A lysine stands on a helical stretch of the target, a positive charge among valine, isoleucine and leucine side chains. The target is a GP-PDE domain-containing protein from Actinomycetes, possibly just one domain of it, and the binder is a 120-residue nanobody. All structures here are models, and every verdict on binding is a prediction drawn from them rather than a measurement.

Target sequence: MEIESFDWRTLPMVRQAEPSIPLVALWNEATWTPGSVWLAGINPAVVGDPIVGAKIVGADIVSPDYEVVDEAFVNRAHALGLKVIPATVNDAETMRAQIAAGADGIVTDYPTLLRRMLAELAMPLPPAYHRWSNPQ

Starting nanobody: EVQLVESGGGLVQPGGSLRLSCTTSTSISRFSYTGWYRQAPGKQRELVASIFSDGVTLYADSMKGRFTISRDNARNTVFLEMNNLTTEDTAVYYCNAIELRSPYSAKDYWGQGTQVTVSS

A model of the two together, with the target as the first chain:
Amino acid sequence: MEIESFDWRTLPMVRQAEPSIPLVALWNEATWTPGSVWLAGINPAVVGDPIVGAKIVGADIVSPDYEVVDEAFVNRAHALGLKVIPATVNDAETMRAQIAAGADGIVTDYPTLLRRMLAELAMPLPPAYHRWSNPQ
Amino acid sequence: EVQLVESGGGLVQPGGSLRLSCTTSTSISRFSYTGWYRQAPGKQRELVASIFSDGVTLYADSMKGRFTISRDNARNTVFLEMNNLTTEDTAVYYCNAIELRSPYSAKDYWGQGTQVTVSS
Repeated sequence: MEIESFDWRTLPMVRQAEPSIPLVALWNEATWTPGSVWLAGINPAVVGDPIVGAKIVGADIVSPDYEVVDEAFVNRAHALGLKVIPATVNDAETMRAQIAAGADGIVTDYPTLLRRMLAELAMPLPPAYHRWSNPQ
Repeated sequence: EVQLVESGGGLVQPGGSLRLSCTTSTSISRFSYTGWYRQAPGKQRELVASIFSDGVTLYADSMKGRFTISRDNARNTVFLEMNNLTTEDTAVYYCNAIELRSPYSAKDYWGQGTQVTVSS
């Protein structure tokens, strides 16, 4: 079980109450901006990289939109000890690209397709994830 | 009233070395993140290096392995070792610390800065 949030204030709350629960930081262009109320006081003008912000607030996992995830992104996250689970990836071509970039899991509406892709690549099956909500 | 005090700046020739210190008035273990930033005249402040409470370090790409950040928790101090300095490293260097305060918000703390000048 893990806790995912666009409202980063919840992440330190859960860490304090249940230290062993994996925490997932979520963001997008609307929430990662100076003055945002979503970021538990993290200032994007100071921190610069949302992966760094996620680590500061105690996340174990980052789950951004797949369009921002490439090998360089994954390498930065892994250097900080964070896993990357991009969302939402619903086609085989994008799944292959995210796996090749080093993603640790994939949020998808089609877990059967993902399992088939991983079997073809002779890889362990990662958990399939559903995203429950996004800020609009 | 958390205070961060930088020291160790000064004038150095190109190719030289300096060690900056940032001493906190409280236990450094309160900070999940500590970092060094710098600002040259007419430029925006930029990250130099940071170190997290778990010991993970991050460096700006332009440092080319010339700089090393470290923490000494017993002395409540963050260090920046700077080697092979060039005139482009001339700036005011600022210590930053971030604390996750209860209830559940980050608070930034900054020192007043220490000047580093690299000149022949």

Numbering runs sequentially along each chain, not by an antibody scheme. At the start, the binder's Asp54 forms a salt bridge with that lysine, Lys55. The binder's Tyr33, Phe52, Val56, Ile98 and Leu100 cover the surrounding patch of target Val52, Ile56, Val57 and Leu80. In CDR3, Tyr104 lies on target Pro12 and Met13, and Ala106 meets the target loop from Ala40 to Ile42. Framework residues Tyr37 and Trp110 rest on target Val46. Each step is made on the incumbent, the best design so far, and compared with it.

Step 1 is S32L in CDR1, where the serine only grazes target Ile56. Applied to this binder, S32L is predicted to be neutral for binding. The leucine gets no better hold on Ile56. Elsewhere, binder Leu58 picks up target Leu80 and binder Pro103 picks up Met13, while Tyr104 lets go of Pro12. These shifts bring no net benefit, and the starting design remains the incumbent.

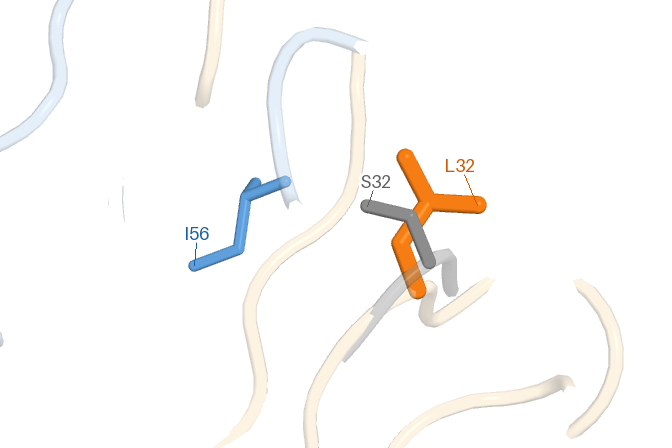
S32L beside target Ile56, with the old side chain in gray, the new one in orange and target residues in blue. Here and below, any dashes link polar atoms that lie close in one sampled model; the description keeps to bonds found in a majority of the models.

Step 2 is F52Q+I98V+Y104W. The binder's Phe52, in CDR2, rests against target Val52, Lys55, Ile56 and Leu80. In CDR3, Ile98 touches Ile56, and Tyr104 covers Pro12 and Met13. The variant's engagement with the target likely fades sharply. The model finds no reliable placement for it, so there are no new contacts to read. Putting a polar amide on the hydrophobic patch is a plausible cause, but the shorter valine and bulkier tryptophan may contribute. All three are dropped.

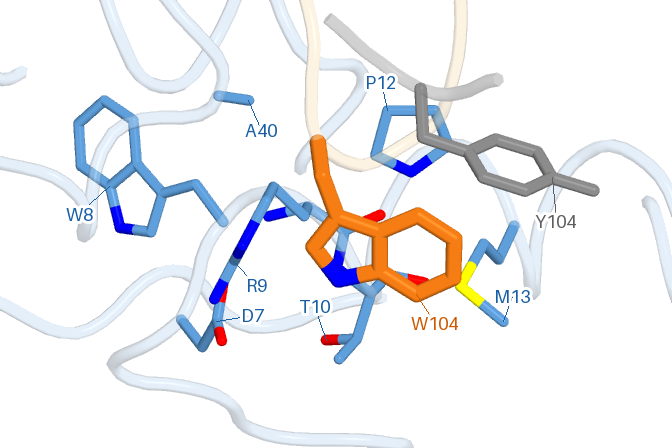
Y104W, with the variant laid onto the earlier design's pose, near target Arg9, Pro12, Met13 and Ala40.

Step 3 is S32Q, again replacing the serine that brushes target Ile56. Swapping in S32Q is expected to make the nanobody a stronger binder. The glutamine also just brushes Ile56, so the contacts do not explain the gain. The S32Q design becomes the incumbent.

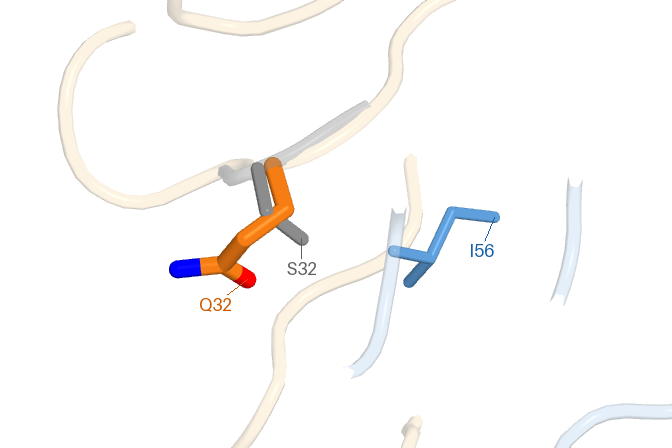
S32Q next to target Ile56.

Step 4 is Q32N+S105D+D108N. All three binder residues are peripheral: Gln32 skims target Ile56, and in CDR3 Ser105 skims Ala40 and Gly41 while Asp108 skims Asn43 and Val46. Per the model, the trio probably leaves recognition of the target intact. Asn32, Asp105 and Asn108 lie lightly against Ile56, Ala40 and Val46, respectively. These polar exchanges seem to involve too little contact to matter, though opposing effects could cancel. The incumbent stays.

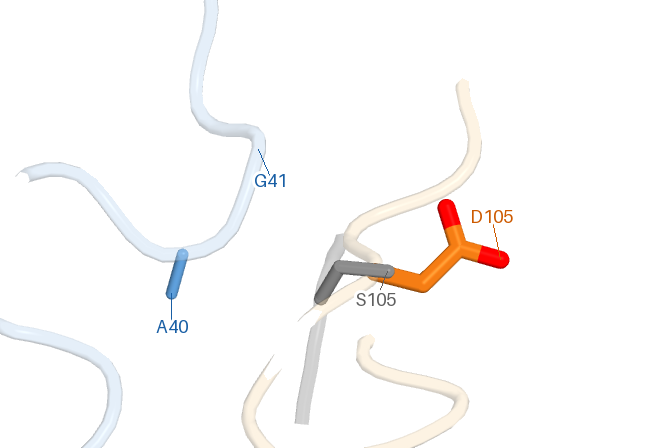
S105D beside target Ala40 and Gly41.

Step 5 is Y104F. In the incumbent, Tyr104 lies on target Pro12 and Met13 and also hydrogen-bonds to Gln16. Looking at Y104F, the predicted binding verdict is neutral. Phenylalanine gives up the hydrogen bond but keeps both packing partners. This suggests that the ring does the useful work, and that the hydroxyl's bond is worth about as much as one to water. Tyrosine is retained.

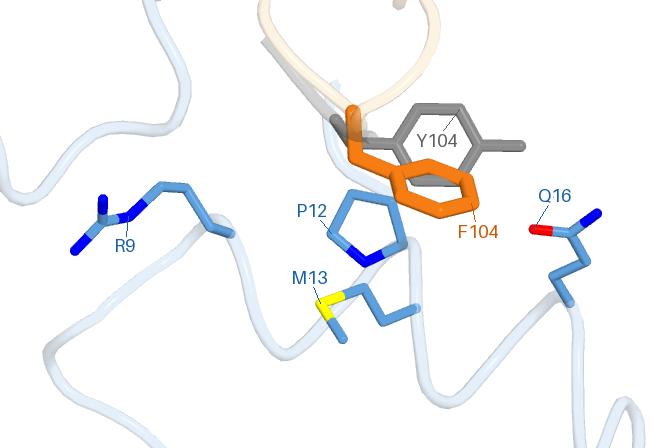
Y104F among target Arg9, Pro12, Met13 and Gln16.

Step 6 is V56I in CDR2, where the binder's valine sits against target Lys55 and Leu80. V56I has no appreciable effect on modelled binding. Isoleucine meets the same two residues, and its extra carbon finds no new partner. Either branched hydrophobic side chain appears to serve, and the incumbent keeps valine.

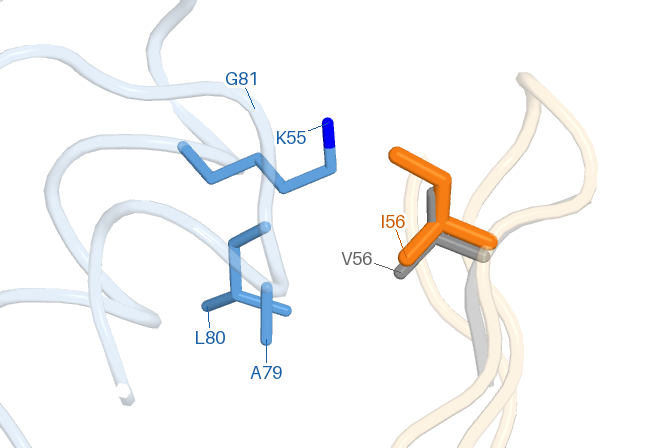
V56I near target Lys55, Ala79 and Leu80.

Step 7 is D54Q, replacing the CDR2 aspartate that pairs with target Lys55. In this binder, D54Q is predicted to be detrimental to binding. The uncharged glutamine hardly reaches the lysine, and binder Val56 loses its contact with it too. The salt bridge probably both supplies attraction and holds the lysine where Val56 can lean on its aliphatic stem. Asp54 stays.

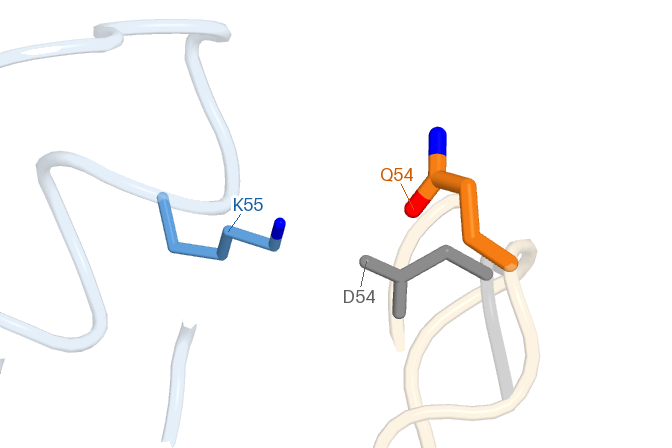
D54Q facing target Lys55.

Step 8 is P103N, at a CDR3 proline with no lasting contact with the target. The P103N variant's engagement with the target likely intensifies. The asparagine makes no lasting contact either, so the interface offers no direct explanation. Removing proline's backbone constraint may let the loop settle more comfortably, but that is conjecture. The incumbent now carries S32Q+P103N.

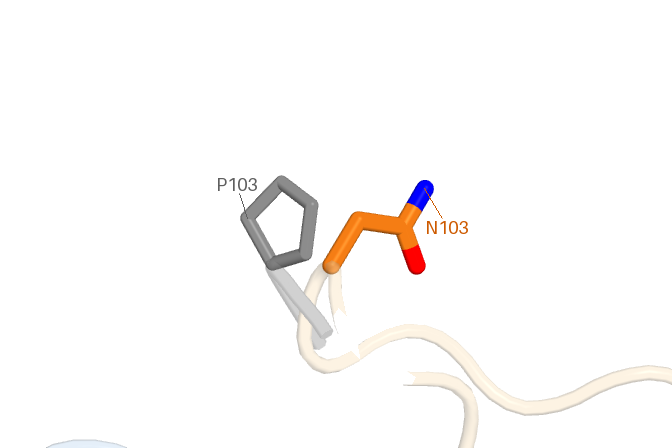
P103N, with no target residue close enough to be drawn.

Step 9 is L100D in CDR3, where the leucine lies between target Pro12 and Val57. Swapping in L100D is predicted to leave a far weaker binder. The aspartate loses Val57 and only grazes Pro12. A carboxylate is costly to strip of water, and these nonpolar neighbors offer nothing in return, which likely accounts for the drop. The substitution is discarded.

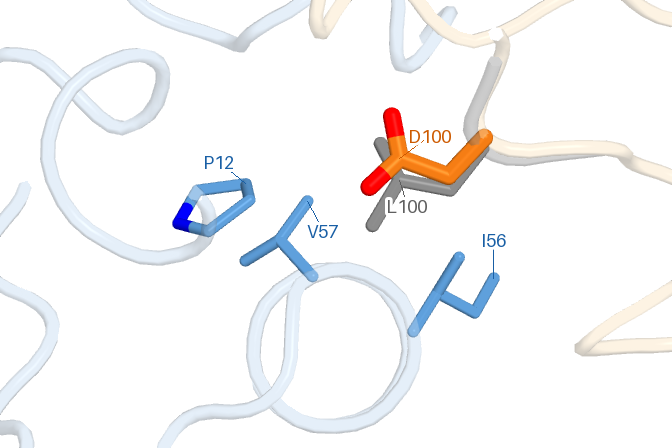
L100D among target Pro12, Ile56 and Val57.

Step 10 is Y33L in CDR1, where the tyrosine leans on target Val52 and Ile56. According to the model, Y33L probably leaves recognition unchanged. Leucine keeps Ile56 but not Val52, while binder Leu58 comes into contact with target Val52 and Leu80. That second leucine may make up for the missing ring. With nothing gained, Tyr33 stays.

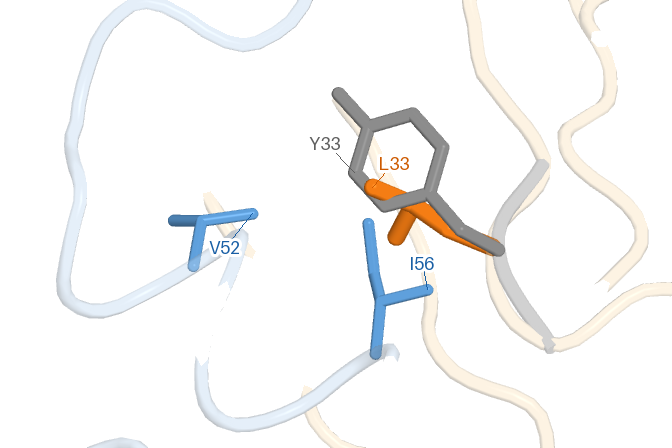
Y33L beside target Val52 and Ile56.

Step 11 is L100I+Y104F+S105L, all in CDR3. Leu100 touches target Pro12 and Val57. Tyr104 lies against Pro12, Met13 and Gln16, with a hydrogen bond to Gln16, and Ser105 just reaches Ala40. For this combination, the computed binding verdict is favorable. Ile100 keeps only Pro12, Phe104 keeps all three packing partners without the hydrogen bond, and Leu105 now lies against target Arg9 and Ala40. The added surface at 105 is an appealing explanation, since Y104F was neutral on an earlier incumbent, but no variant isolates it. All three substitutions join the incumbent.

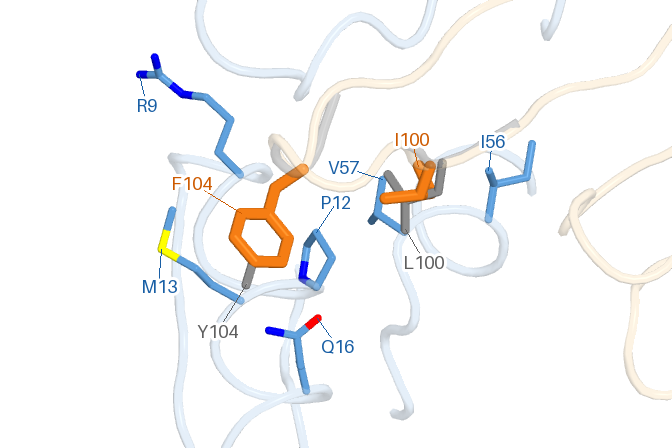
Y104F and L100I with target Arg9, Pro12, Met13, Gln16, Ile56 and Val57.

Step 12 is F52L+D54E+A106L. Binder Phe52 spans target Val52, Lys55, Ile56 and Leu80, and Asp54 pairs with Lys55. Ala106 sits on target Gly41 and Ile42 and shares a backbone hydrogen bond with Ala40. Together the substitutions greatly weaken predicted binding. Glu54 preserves the salt bridge, and Leu106 preserves the backbone bond while touching target Ala40, Ile42, Ile56 and Val57. Leu52, however, only skims Lys55, Ile56 and Leu80. Binder Val56 loses Lys55, though Leu58 gains target Val52. The missing ring is a likely culprit, but the larger residue at 106 could also be wedging the surfaces apart. None is kept.

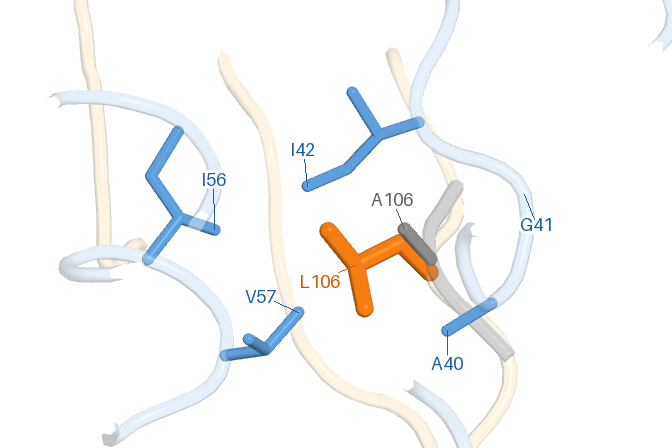
A106L with target Ala40, Gly41, Ile42, Ile56 and Val57.

Step 13 is N96L, at the base of CDR3, where the asparagine makes glancing contact with target Val46. Applied to the incumbent, N96L is predicted to be neutral for binding. Leucine's contact with Val46 is just as faint. A hydrophobic side chain apparently adds little where it cannot reach far enough to pack, and Asn96 remains.

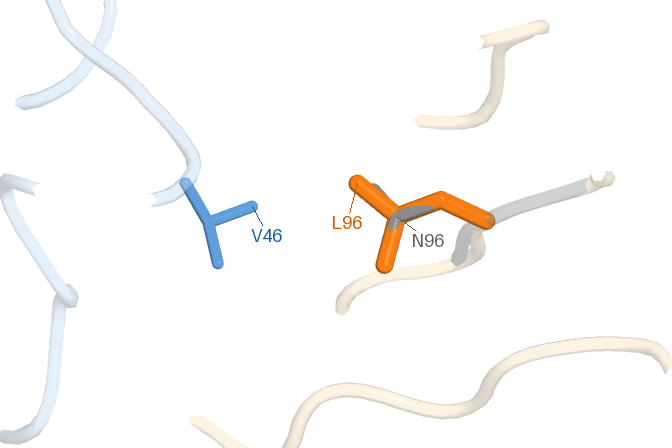
N96L near target Val46.

Step 14 is I100L+L105G+D108N. Binder Ile100 rests on target Pro12, Leu105 rests on Arg9 and Ala40, and Asp108 brushes Asn43 and Val46. This variant's engagement with the target likely fades. Leu100 regains Val57, and Asn108 lightly meets Gly41, Asn43 and Val46. Gly105 loses Arg9 and scarcely contacts Ala40, while the unchanged Phe104 comes away from Pro12, Met13 and Gln16. Glycine may both remove packing and loosen the loop that presents the ring, although its share cannot be separated from the others. The incumbent holds.

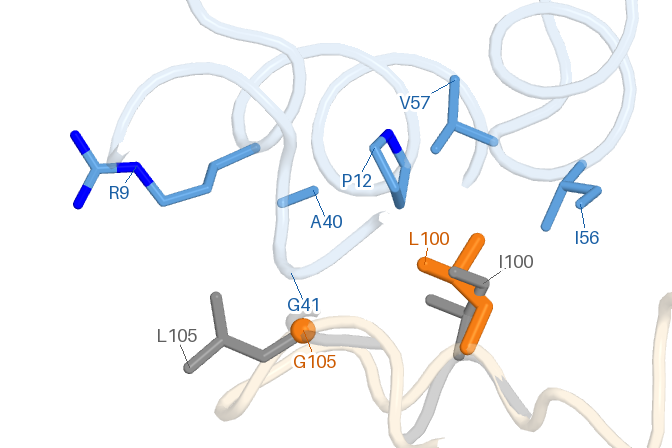
I100L and L105G with target Arg9, Pro12, Ala40, Gly41, Ile56 and Val57.

Step 15 is D54Y+F104I+A106I. It replaces the binder's salt-bridge partner for target Lys55, the ring over Pro12, Met13 and Gln16, and the alanine against Ala40 to Ile42. Swapping in this set is expected to give a much weaker binder. No dependable model of the complex emerges. Losing the charge at 54 fits the D54Q result, but the lost ring and the extra bulk beside the target loop may also count. The set is dropped.

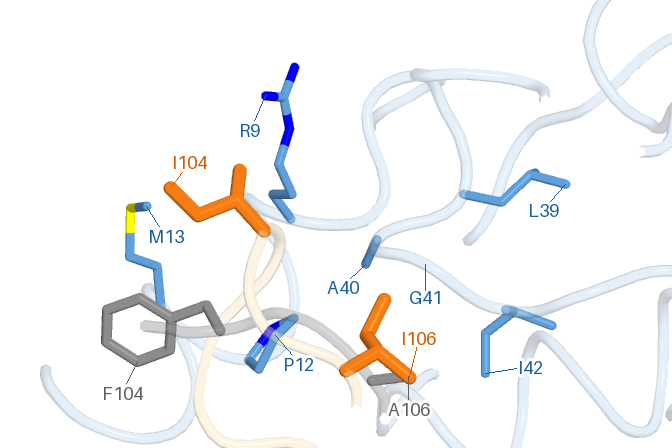
F104I and A106I, with the variant laid onto the earlier design's pose, near target Pro12, Met13 and Ala40 to Ile42.

Step 16 is L105Y, replacing the CDR3 leucine that lies against target Arg9 and Ala40. Per the model, L105Y probably leaves recognition as it was. Tyrosine packs against the same pair, which suggests the position has room for a large side chain of either shape. Leu105 is retained.

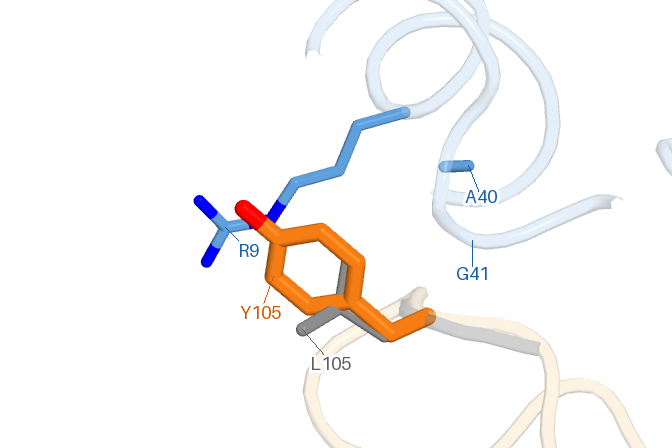
L105Y beside target Arg9, Ala40 and Gly41.

Step 17 is I100R, at the CDR3 isoleucine resting on target Pro12. Looking at I100R, the predicted verdict on binding is strongly unfavorable. The arginine does make more contacts, packing against Pro12 and Val57 and hydrogen-bonding to the backbone of target Ile56 and Val57. Those bonds probably fail to repay the cost of tucking a charge into nonpolar surroundings. Read with L100D, the result suggests that this position dislikes a charge of either sign. Ile100 stays.

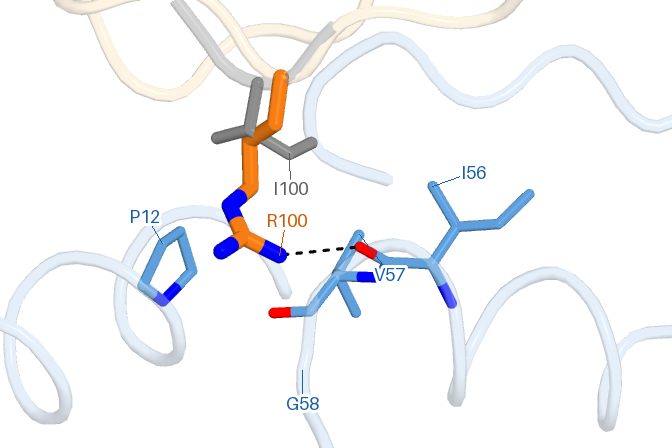
I100R with target Pro12, Ile56, Val57 and Gly58.

Step 18 is F52P, replacing the CDR2 ring that covers target Val52, Lys55, Ile56 and Leu80. F52P severely weakens modelled binding. Proline retains only a faint touch on Lys55, binder Val56 loses that lysine, and the nanobody shifts on the target. Proline may distort the backbone, but all three variants lacking Phe52 fare far worse, which points to the ring itself as an anchor. The substitution is discarded.

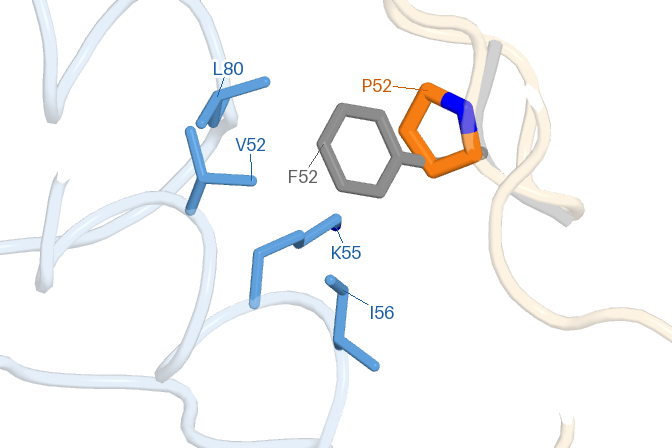
F52P with target Val52, Lys55, Ile56 and Leu80.

The best design overall is the incumbent from step 11, carrying S32Q+L100I+P103N+Y104F+S105L. It is predicted to bind far better than the start, and its interface is modelled with confidence.

Final nanobody: EVQLVESGGGLVQPGGSLRLSCTTSTSISRFQYTGWYRQAPGKQRELVASIFSDGVTLYADSMKGRFTISRDNARNTVFLEMNNLTTEDTAVYYCNAIEIRSNFLAKDYWGQGTQVTVSS

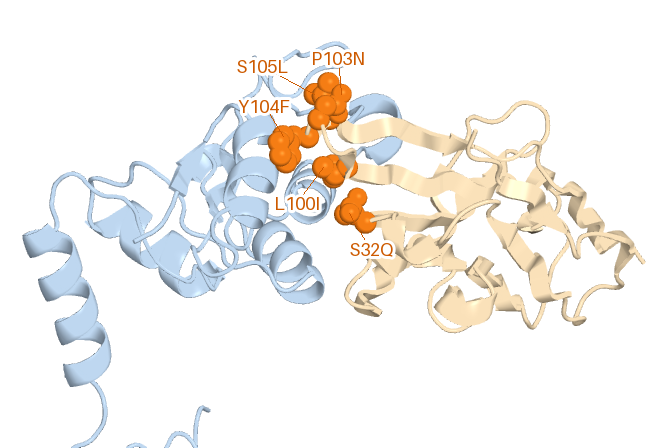
The whole final complex, with the target in pale blue, the binder in pale orange and the side chains that differ from the start as orange spheres.

The predictions favor a binder that covers the target's hydrophobic helical patch and answers its lysine. That means phenylalanine at binder position 52, over target Val52, Lys55, Ile56 and Leu80, and aspartate at 54 to pair with Lys55. Around them, binder position 33 accepts tyrosine or leucine and 56 accepts valine or isoleucine. Ile98 against target Ile56, and Tyr37 and Trp110 against target Val46, persist from start to finish, though none is tested alone.

In CDR3, the models favor leucine or isoleucine at 100 against target Pro12, and phenylalanine or tyrosine at 104 over Pro12, Met13 and Gln16. Leucine or tyrosine suits 105, against Arg9 and Ala40. Alanine is the safe choice at 106, where the backbone bonds to Ala40, since larger residues appear only in combinations that fare poorly. Gln32 and Asn103 help the prediction for reasons the contacts do not reveal. The changes to avoid are removing the ring at 52, neutralizing 54, placing a charge at 100 and, less certainly, cutting 105 down to glycine.